User: Here is an ArsR family transcriptional regulator, the target: MDSSAPKHDVFQAIADPTRRKLLQLLADQELPVTVISGHFPMSRTAVSKHLRILAEAGLVKDRKIGREVRYRLDPDPLLELKRWLAYYDRYWDNKLSMLQHYVESSGDSGRSEGNVGMQEQSDSSEE

Here is the starting nanobody: DVQLVESGGGLVQPGGSLRLSCAASESIASIGVMAWYRQGPGEQRELVAVIWSLGDDDYADSVKGRFTISRDNAKNMVYLLMSNLRPEDTAVYYCNRIPTGPWGQGTQVTVSS

Folding the sequences together gives this model.
């Protein structure tokens, strides 16, 4: 309660499979802790600890309504993950974009040929 | 609310197999997390299996290794393949979204001992 979570340490927050499932559960709905914990094979206290870790990363927000504490997804910190992955999109997403670009500029094939060096080789994906 | 219709139940011998089906009135891809529950006579409904939006599945300890949950988003179907059935598995089985909406009629599974 005492320390503010590291803002935008989203990678650590989602490394745990339980926390990724918690985010899936909250994707379209705000839910009380009692409902959330009913879907996991662990104590309500353990679920609350996971929710606190997510909250410290900004991925969920809580609010009190009457006697209940409810959680909702805040997707803003996921933009950091999206940006991080964008550096690696060259391996996957360019195929469709390159095809569409080639079709739209088929009378001028220089751009497709000029992009050969920008097509990423698999040699940079050593894992 | 999404409408869910369970089917595939029946009478089966111990050790037998059965596949339950759940037809959804809406796209289950947009619903997200789906699950099977069961309720024996005079008992509370209990969670049996969950299939998460991104494909993971989880099971109650009592059915782990014997039951398999799956989904077919194109057909709007969720399935529960039950193998090595035991008399303790006798119950009305329900599918639902998570968090749960209204319950359907369920499908009766009876494992005769």
């Amino acid at each position: 309660m005492d320390s503010s979570a590291p803002k935008h340490d989203v990678f650590q927050a989602i490394a745990d499979p339980t926390r990724r499932k918690l985010l899936q559960l909250l994707a379209d709905q705000e839910l009380p802790v009692t409902v959330i914990s009913g879907h996991f094979p662990m104590s309500r206290t353990a679920v609350s600890k996971h929710l606190r870790i997510l909250a410290e990363a900004g991925l969920v927000k809580d609010r009190k309504i009457g006697r209940e504490v409810r959680y909702r997804l805040d997707p803003d910190p996921l933009l950091e993950l999206k940006r991080w992955l964008a550096y690696y999109d060259r391996y996957w997403d360019n195929k469709l974009s390159m095809l569409q670009h080639y079709v739209e500029s088929s009378g001028d094939s220089g751009r497709s040929e000029g992009n050969v060096g920008m097509q990423e080789q698999s040699d940079s994906s050593e894992e | 609310d999404v409408q869910l219709v369970e089917s595939g139940g029946g009478l089966v011998q111990p050790g037998g197999s059965l596949r339950l089906s759940c037809a959804a009135s809406e796209s289950i891809a947009s619903i997200g997390v789906m699950a099977w529950y069961r309720q024996g006579p005079g008992e509370q409904r209990e969670l049996v299996a969950v299939i998460w939006s991104l494909g993971d599945d989880d099971y109650a300890d009592s059915v782990k290794g014997r039951f398999t949950i799956s989904r077919d988003n194109a057909k709007n179907m969720v399935y529960l393949l039950m193998s090595n059935l035991r008399p303790e598995d006798t119950a009305v089985y329900y599918c639902n979204r998570i968090p749960t909406g209204p319950w359907g009629q369920g499908t009766q599974v009876t494992v005769s001992s």

How does it sit on the target?

Expert: The prediction gives it no reliable placement. All structures and outcomes here are computed rather than measured, so real binding may differ. Residues are numbered sequentially along each chain, not by an antibody scheme. Each candidate is compared with the baseline, the best design so far.

User: True or false: W52D/R97Q would boost the binder's affinity.

Expert: False; predicted affinity goes down. The mutations remove a CDR2 aromatic ring and a CDR3 positive charge, but neither design docks convincingly, so contacts cannot explain the drop.

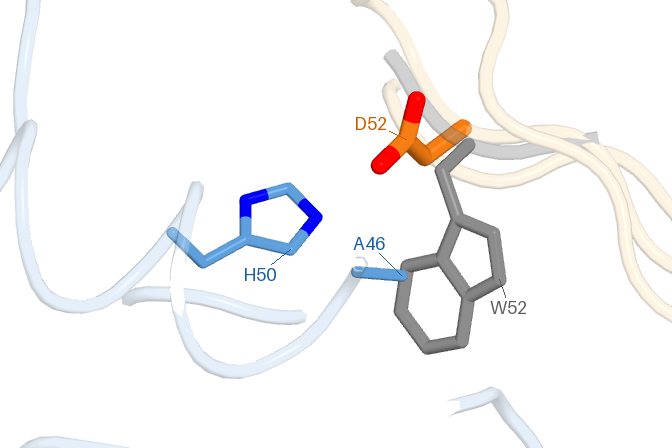
W52D near target A46 and H50, with the old binder laid onto the new pose (old side chain gray, new orange, target blue). These views use one predicted model apiece and draw its polar contacts as dashes; the text follows the consensus of the predictions, so the two can differ.

User: True or false: L54K/D58E strengthens binding.

Expert: False; modelled binding gets weaker. CDR2 gains a positive charge and a longer acid, but placement remains too uncertain to say why that hurts.

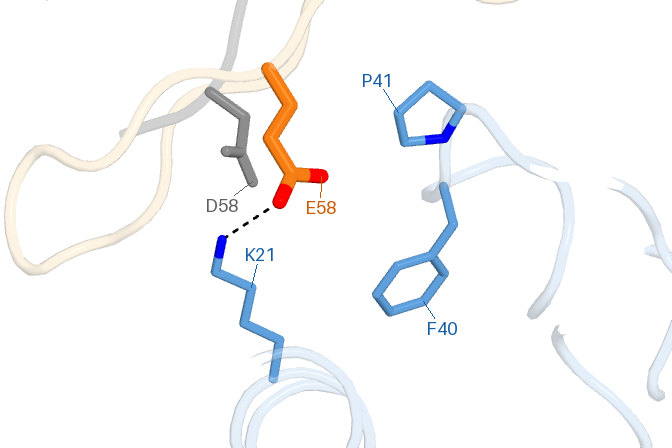
D58E with target K21, F40 and P41.

User: Weaker or stronger: the binder with G32S/W52Y?

Expert: Stronger, by prediction, and a credible pose emerges. In CDR1, S32 hydrogen-bonds to target D28 and the Q24 backbone. In CDR2, Y52 rests against target K21, Q24 and F40. An added hydroxyl and a smaller ring may both suit this partly polar surface, though their effects cannot be separated. This becomes the baseline.

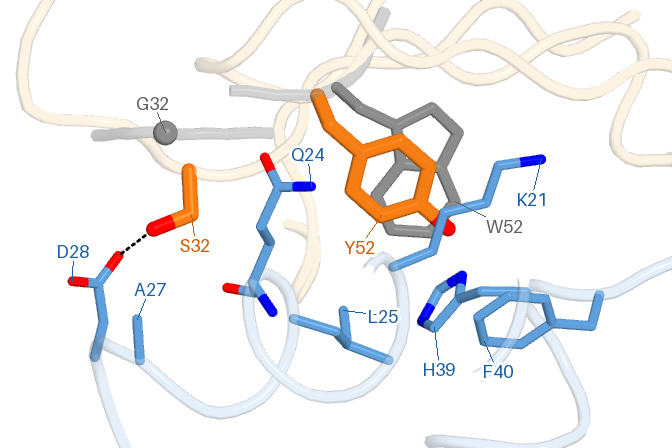
G32S/W52Y with target K21, Q24, D28 and F40.

User: We are deciding what to keep. Should V33I/D56Q bind worse than the baseline?

Expert: Yes, far worse in the prediction. Binder V33 sits against target L25, while binder D56 contacts target K21 and hydrogen-bonds to Q24. The candidate has no dependable pose; extra bulk or lost charge could be responsible.

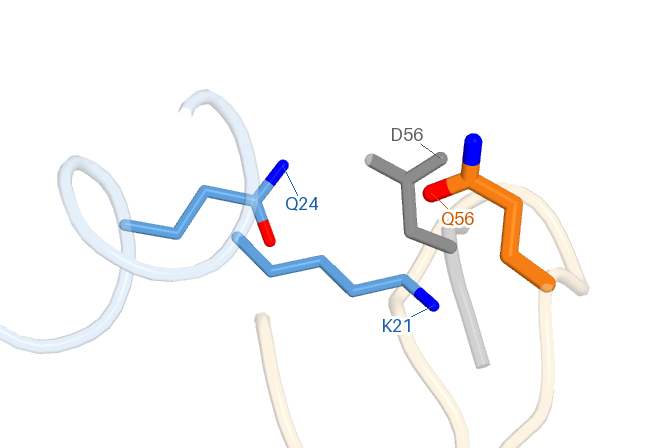
D56Q with target K21 and Q24.

User: I only have budget for improvements. Does D57Q/D58Y qualify?

Expert: It doesn't; expected binding goes down. In the baseline's CDR2, the D57 backbone hydrogen-bonds to target K21, and D58 forms a salt bridge with that lysine and touches target P41. Placement becomes uncertain, perhaps because two acids near a positive charge are gone.

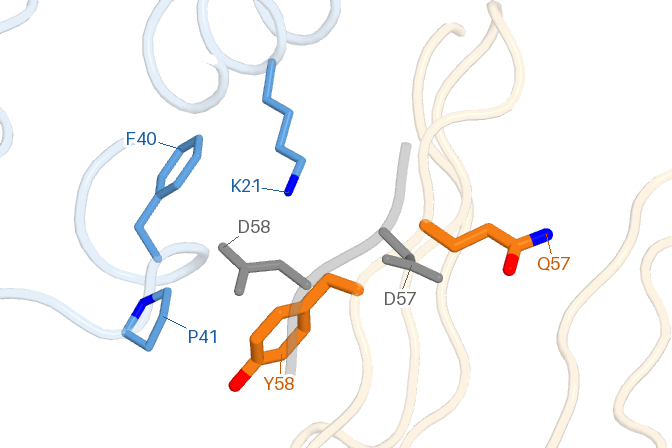
D57Q/D58Y with target K21, F40 and P41.

User: Does I98V/P99G help or hurt?

Expert: It is predicted to help. In CDR3, V98 keeps isoleucine's contacts with target L25 and H39 and adds a backbone hydrogen bond to Q29. Proline pressed against target Q29 and L31, whereas G99 only grazes L31 and V35. Smaller residues may let the loop settle, despite lost hydrogen bonds from binder S32 to target D28 and binder D56 to target Q24. Both mutations carry forward.

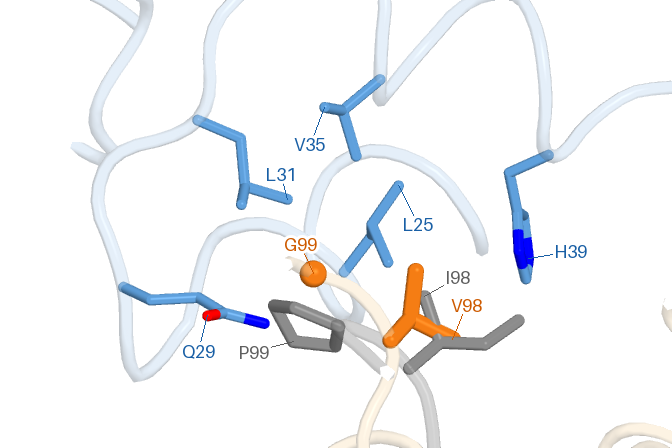
I98V/P99G with target L25, Q29, L31, V35 and H39.

User: True or false: S32A/S53D would raise affinity.

Expert: False; computed affinity falls. Binder S32 hydrogen-bonds to the target's Q24 backbone and, through its own backbone, to D28; alanine makes only glancing contacts. Binder position 53 skims target Q24 either way, and contacts around target H39 rearrange. The lost bonds may matter, but neither mutation is tested alone.

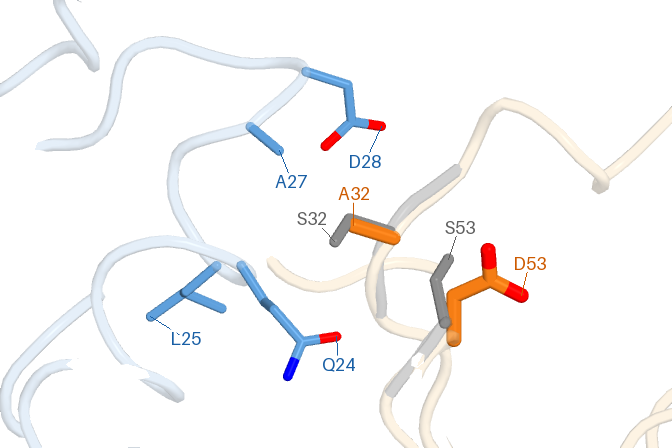
S32A/S53D with target Q24, A27 and D28.

User: True or false: D58N tightens binding.

Expert: False; predicted binding weakens. The salt bridge to target K21 gives way to a neutral hydrogen bond and packing. Binder Y37 replaces Y52 in bonding to target H39, and binder V98 loses its backbone bond to target Q29, so the cost may involve more than charge.

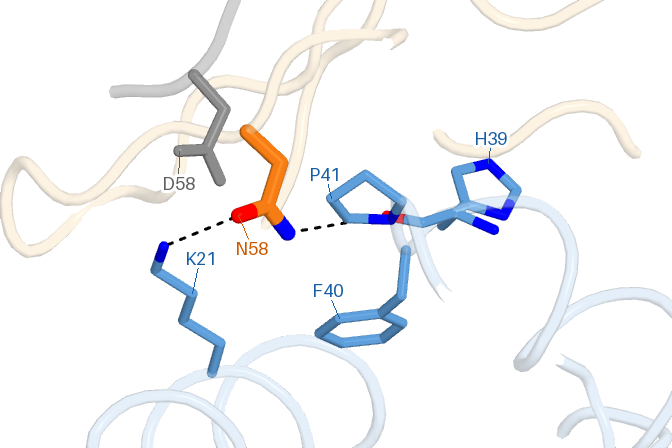
D58N with target K21, H39, F40 and P41.

User: Is the V33K candidate weaker or stronger?

Expert: Much weaker, as modelled. Valine makes a nonpolar contact with target L25, and with lysine there is no trustworthy pose. A long, charged side chain probably fits poorly against that leucine.

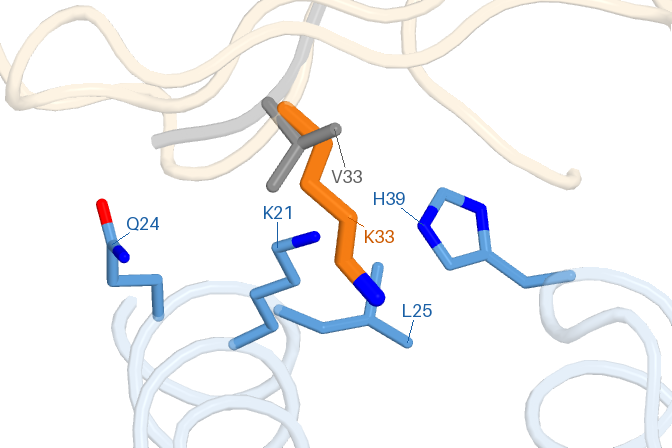
V33K laid onto the earlier pose, with target K21, Q24, L25 and H39.

User: Should I31R/G101T bind worse than the baseline?

Expert: No, it is expected to bind better, and it becomes the baseline. CDR1 position 31 just brushes target D28 before and after, and CDR3 position 101 has no lasting contact, so neither directly explains the gain. Elsewhere, binder S32 trades its backbone-involving bonds for a hydrogen bond to target D28, and binder V33 reaches target Q24. Target H39 gains a bond from binder Y37 and loses contact with V50.

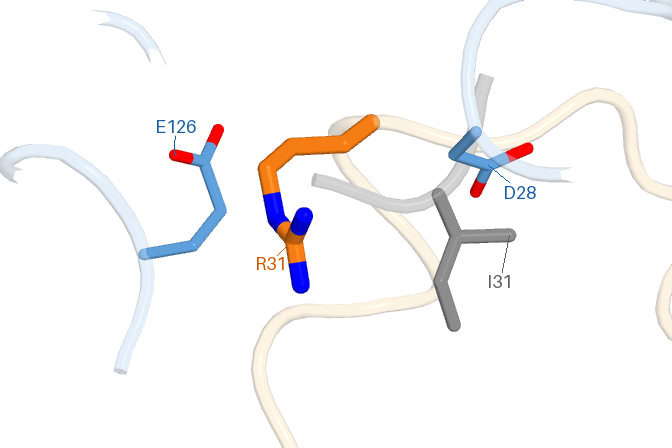
I31R with target D28 and E126.

User: Does R31N/R97Q earn a place in my budget?

Expert: It doesn't; predicted binding drops. Binder R97 forms a salt bridge with target D28, whereas glutamine merely grazes target Q29. Binder N31 makes no stable contact, and S32 loses its bond to target D28, although Y52 gains contact with target F40. Removing positive charge near the aspartate is a plausible cause.

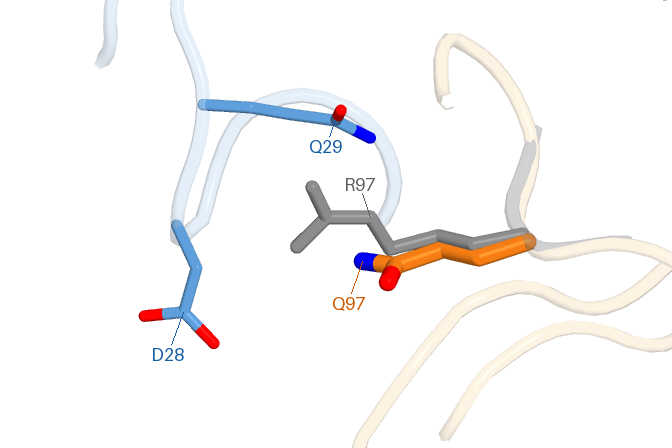
R97Q with target D28 and Q29.

User: On this baseline, does D58N help or hurt?

Expert: Neither; computed binding is about level. The salt bridge goes again, but N58 hydrogen-bonds to both target K21 and the H39 backbone. Binder Y37, V50 and Y52 also gain contacts with that histidine, which may compensate this time. The baseline keeps D58.

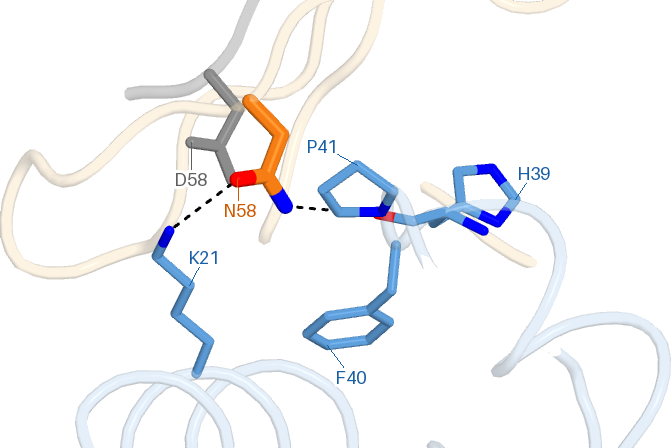
D58N with target K21, H39, F40 and P41.

User: True or false: S53P would boost affinity.

Expert: True, predicted affinity goes up. Serine's backbone hydrogen bond to target Q24 is replaced by proline lying against that residue. Binder V50 regains contact with target H39, and Y52 takes over from Y37 in bonding to it. Proline may hold CDR2 in a suitable shape. This is the new baseline.

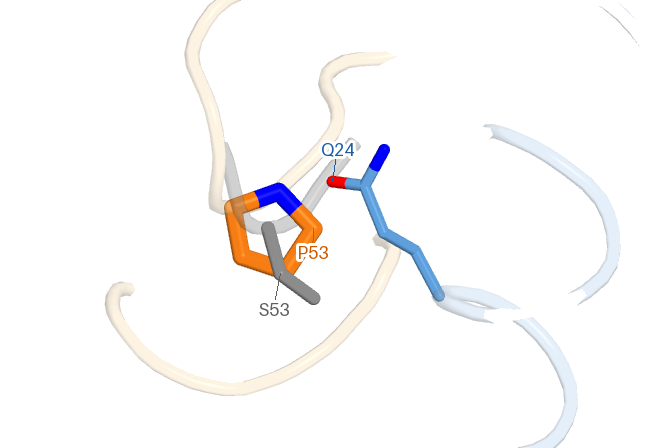
S53P with target Q24.

User: True or false: Y52W/L54F strengthens binding.

Expert: False; modelled binding gets weaker. Binder W52 touches target K21 and F40 but lacks tyrosine's Q24 contact and H39 hydrogen bond, and nearby contacts shift. Binder F54 keeps leucine's interactions with target Q24. That points toward the lost tyrosine, without clearing L54F.

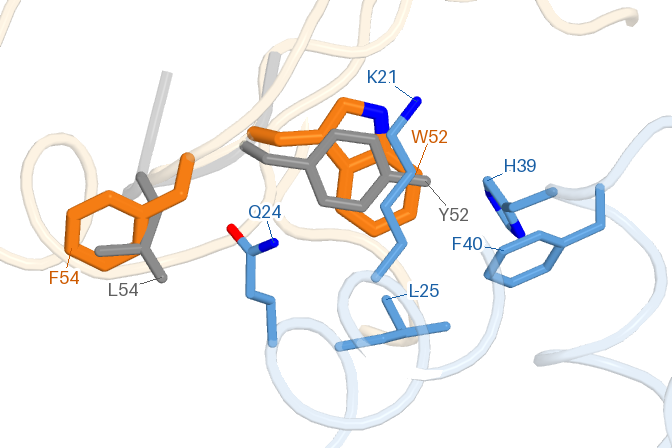
Y52W/L54F with target K21, Q24, H39 and F40.

User: Weaker or stronger with S32H/L54H?

Expert: Weaker, the prediction says. Binder H54 preserves the contacts with target Q24, but H32 only skims target A27 and D28, losing serine's hydrogen bond. Binder R97 also swaps its salt bridge with target D28 for a bond to the A27 backbone. Histidine may be too bulky beside that aspartate.

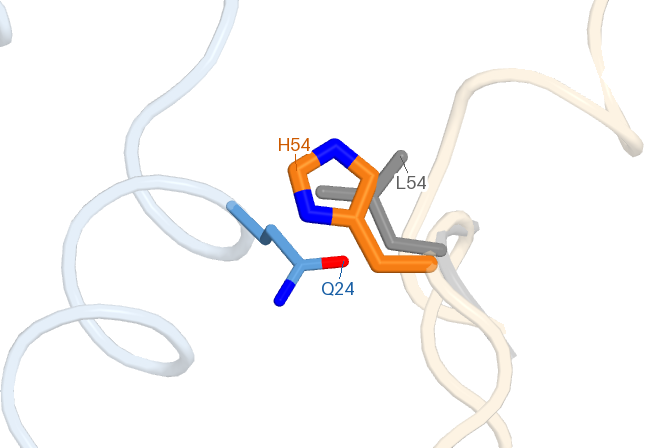
L54H with target Q24.

User: Should I expect V33H/G99W to bind worse than the baseline?

Expert: Yes, it is predicted to be far worse. Binder V33 nestles against target Q24 and L25, while G99 lightly touches target Q29, L31 and V35. With both enlarged, the binder cannot be placed reliably, suggesting crowding at either site.

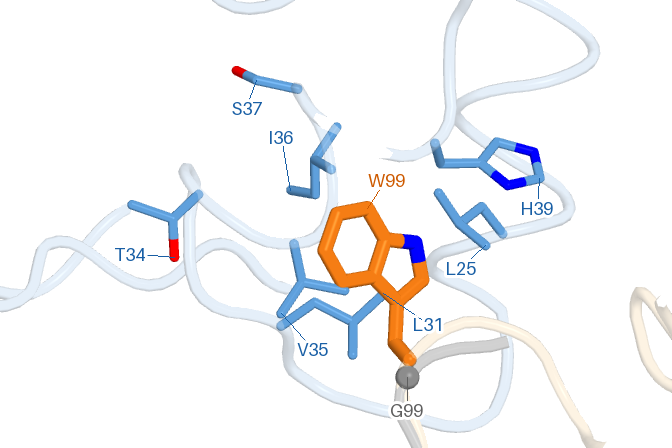
G99W laid onto the earlier pose, with target L25, L31, V35 and H39.

User: Does L54N qualify as an improvement worth funding?

Expert: It doesn't; expected binding falls sharply. Asparagine keeps leucine's backbone bond and packing with target Q24 and even adds a hydrogen bond, while binder D56 loses contact with target K21. These contacts do not readily explain so large a drop.

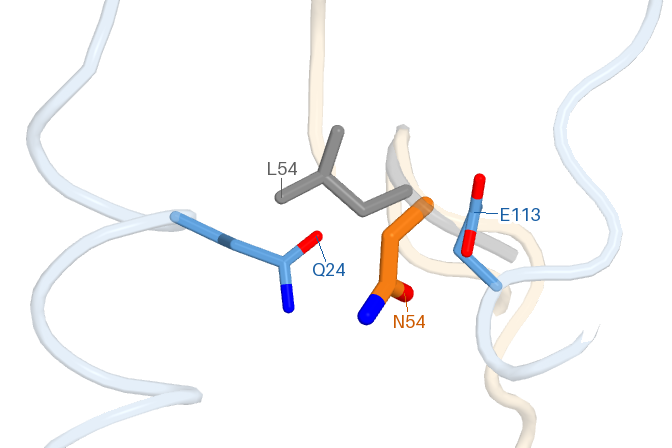
L54N with target Q24 and E113, the old binder laid onto the new pose.

User: Does V98G/G99Y help or hurt?

Expert: It hurts predicted binding badly. Glycine gives up valine's packing against target L25 and H39 and its backbone bond to Q29. Binder Y99 leans on target V35 and binder T100 bonds to target Q29, but binder V50, Y52 and R97 lose contacts. Removing a nonpolar anchor, enlarging its neighbor, or both may unseat the loop.

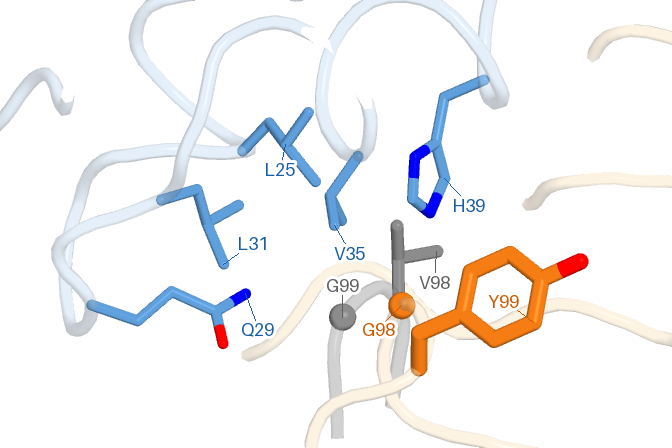
V98G/G99Y with target L25, Q29, V35 and H39.

User: True or false: G99P would increase affinity.

Expert: False; computed affinity drops steeply. Proline contacts target V35 more firmly than glycine does, but binder R97 loses its packing against target Q29. This reversal isolates position 99 and suggests that glycine's flexibility or small size matters more than added contact.

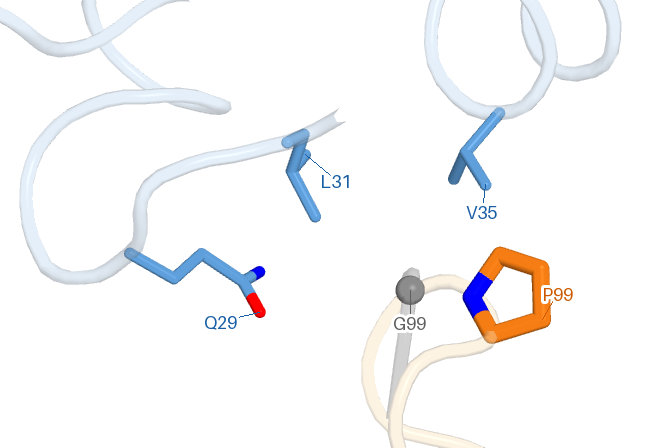
G99P with target Q29, L31 and V35.

User: Which design is best overall?

Expert: The one carrying I31R/G32S/W52Y/S53P/I98V/P99G/G101T: DVQLVESGGGLVQPGGSLRLSCAASESIASRSVMAWYRQGPGEQRELVAVIYPLGDDDYADSVKGRFTISRDNAKNMVYLLMSNLRPEDTAVYYCNRVGTTPWGQGTQVTVSS

It is predicted to bind far better than the start, with a confidently modelled interface.

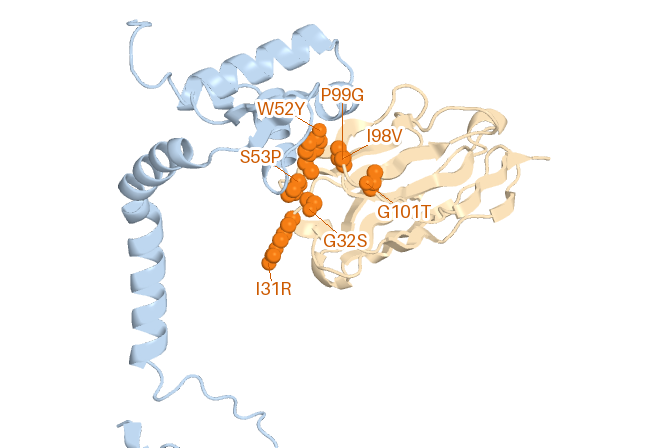
The final complex, with the target pale blue, the binder pale orange and side chains that differ from the start as orange spheres.

User: What does this target want from a binder?

Expert: The predictions favor compact nonpolar residues against the target's helices: binder V33 on Q24 and L25, V98 on L25 and H39, and V50 on H39. In CDR2 they favor tyrosine at 52, spanning target K21, Q24 and H39, with proline at 53 and leucine at 54 against target Q24.

Complementary polar groups surround these contacts. Binder S32 and R97 engage target D28, and the V98 backbone bonds to target Q29. Binder D56 and D58 meet target K21, though asparagine at 58 is tolerated in one background.

The predictions also favor keeping glycine at binder 99, and avoiding lysine at 33, asparagine at 54 and, judging from paired mutations, larger side chains at 32, 33 and 52.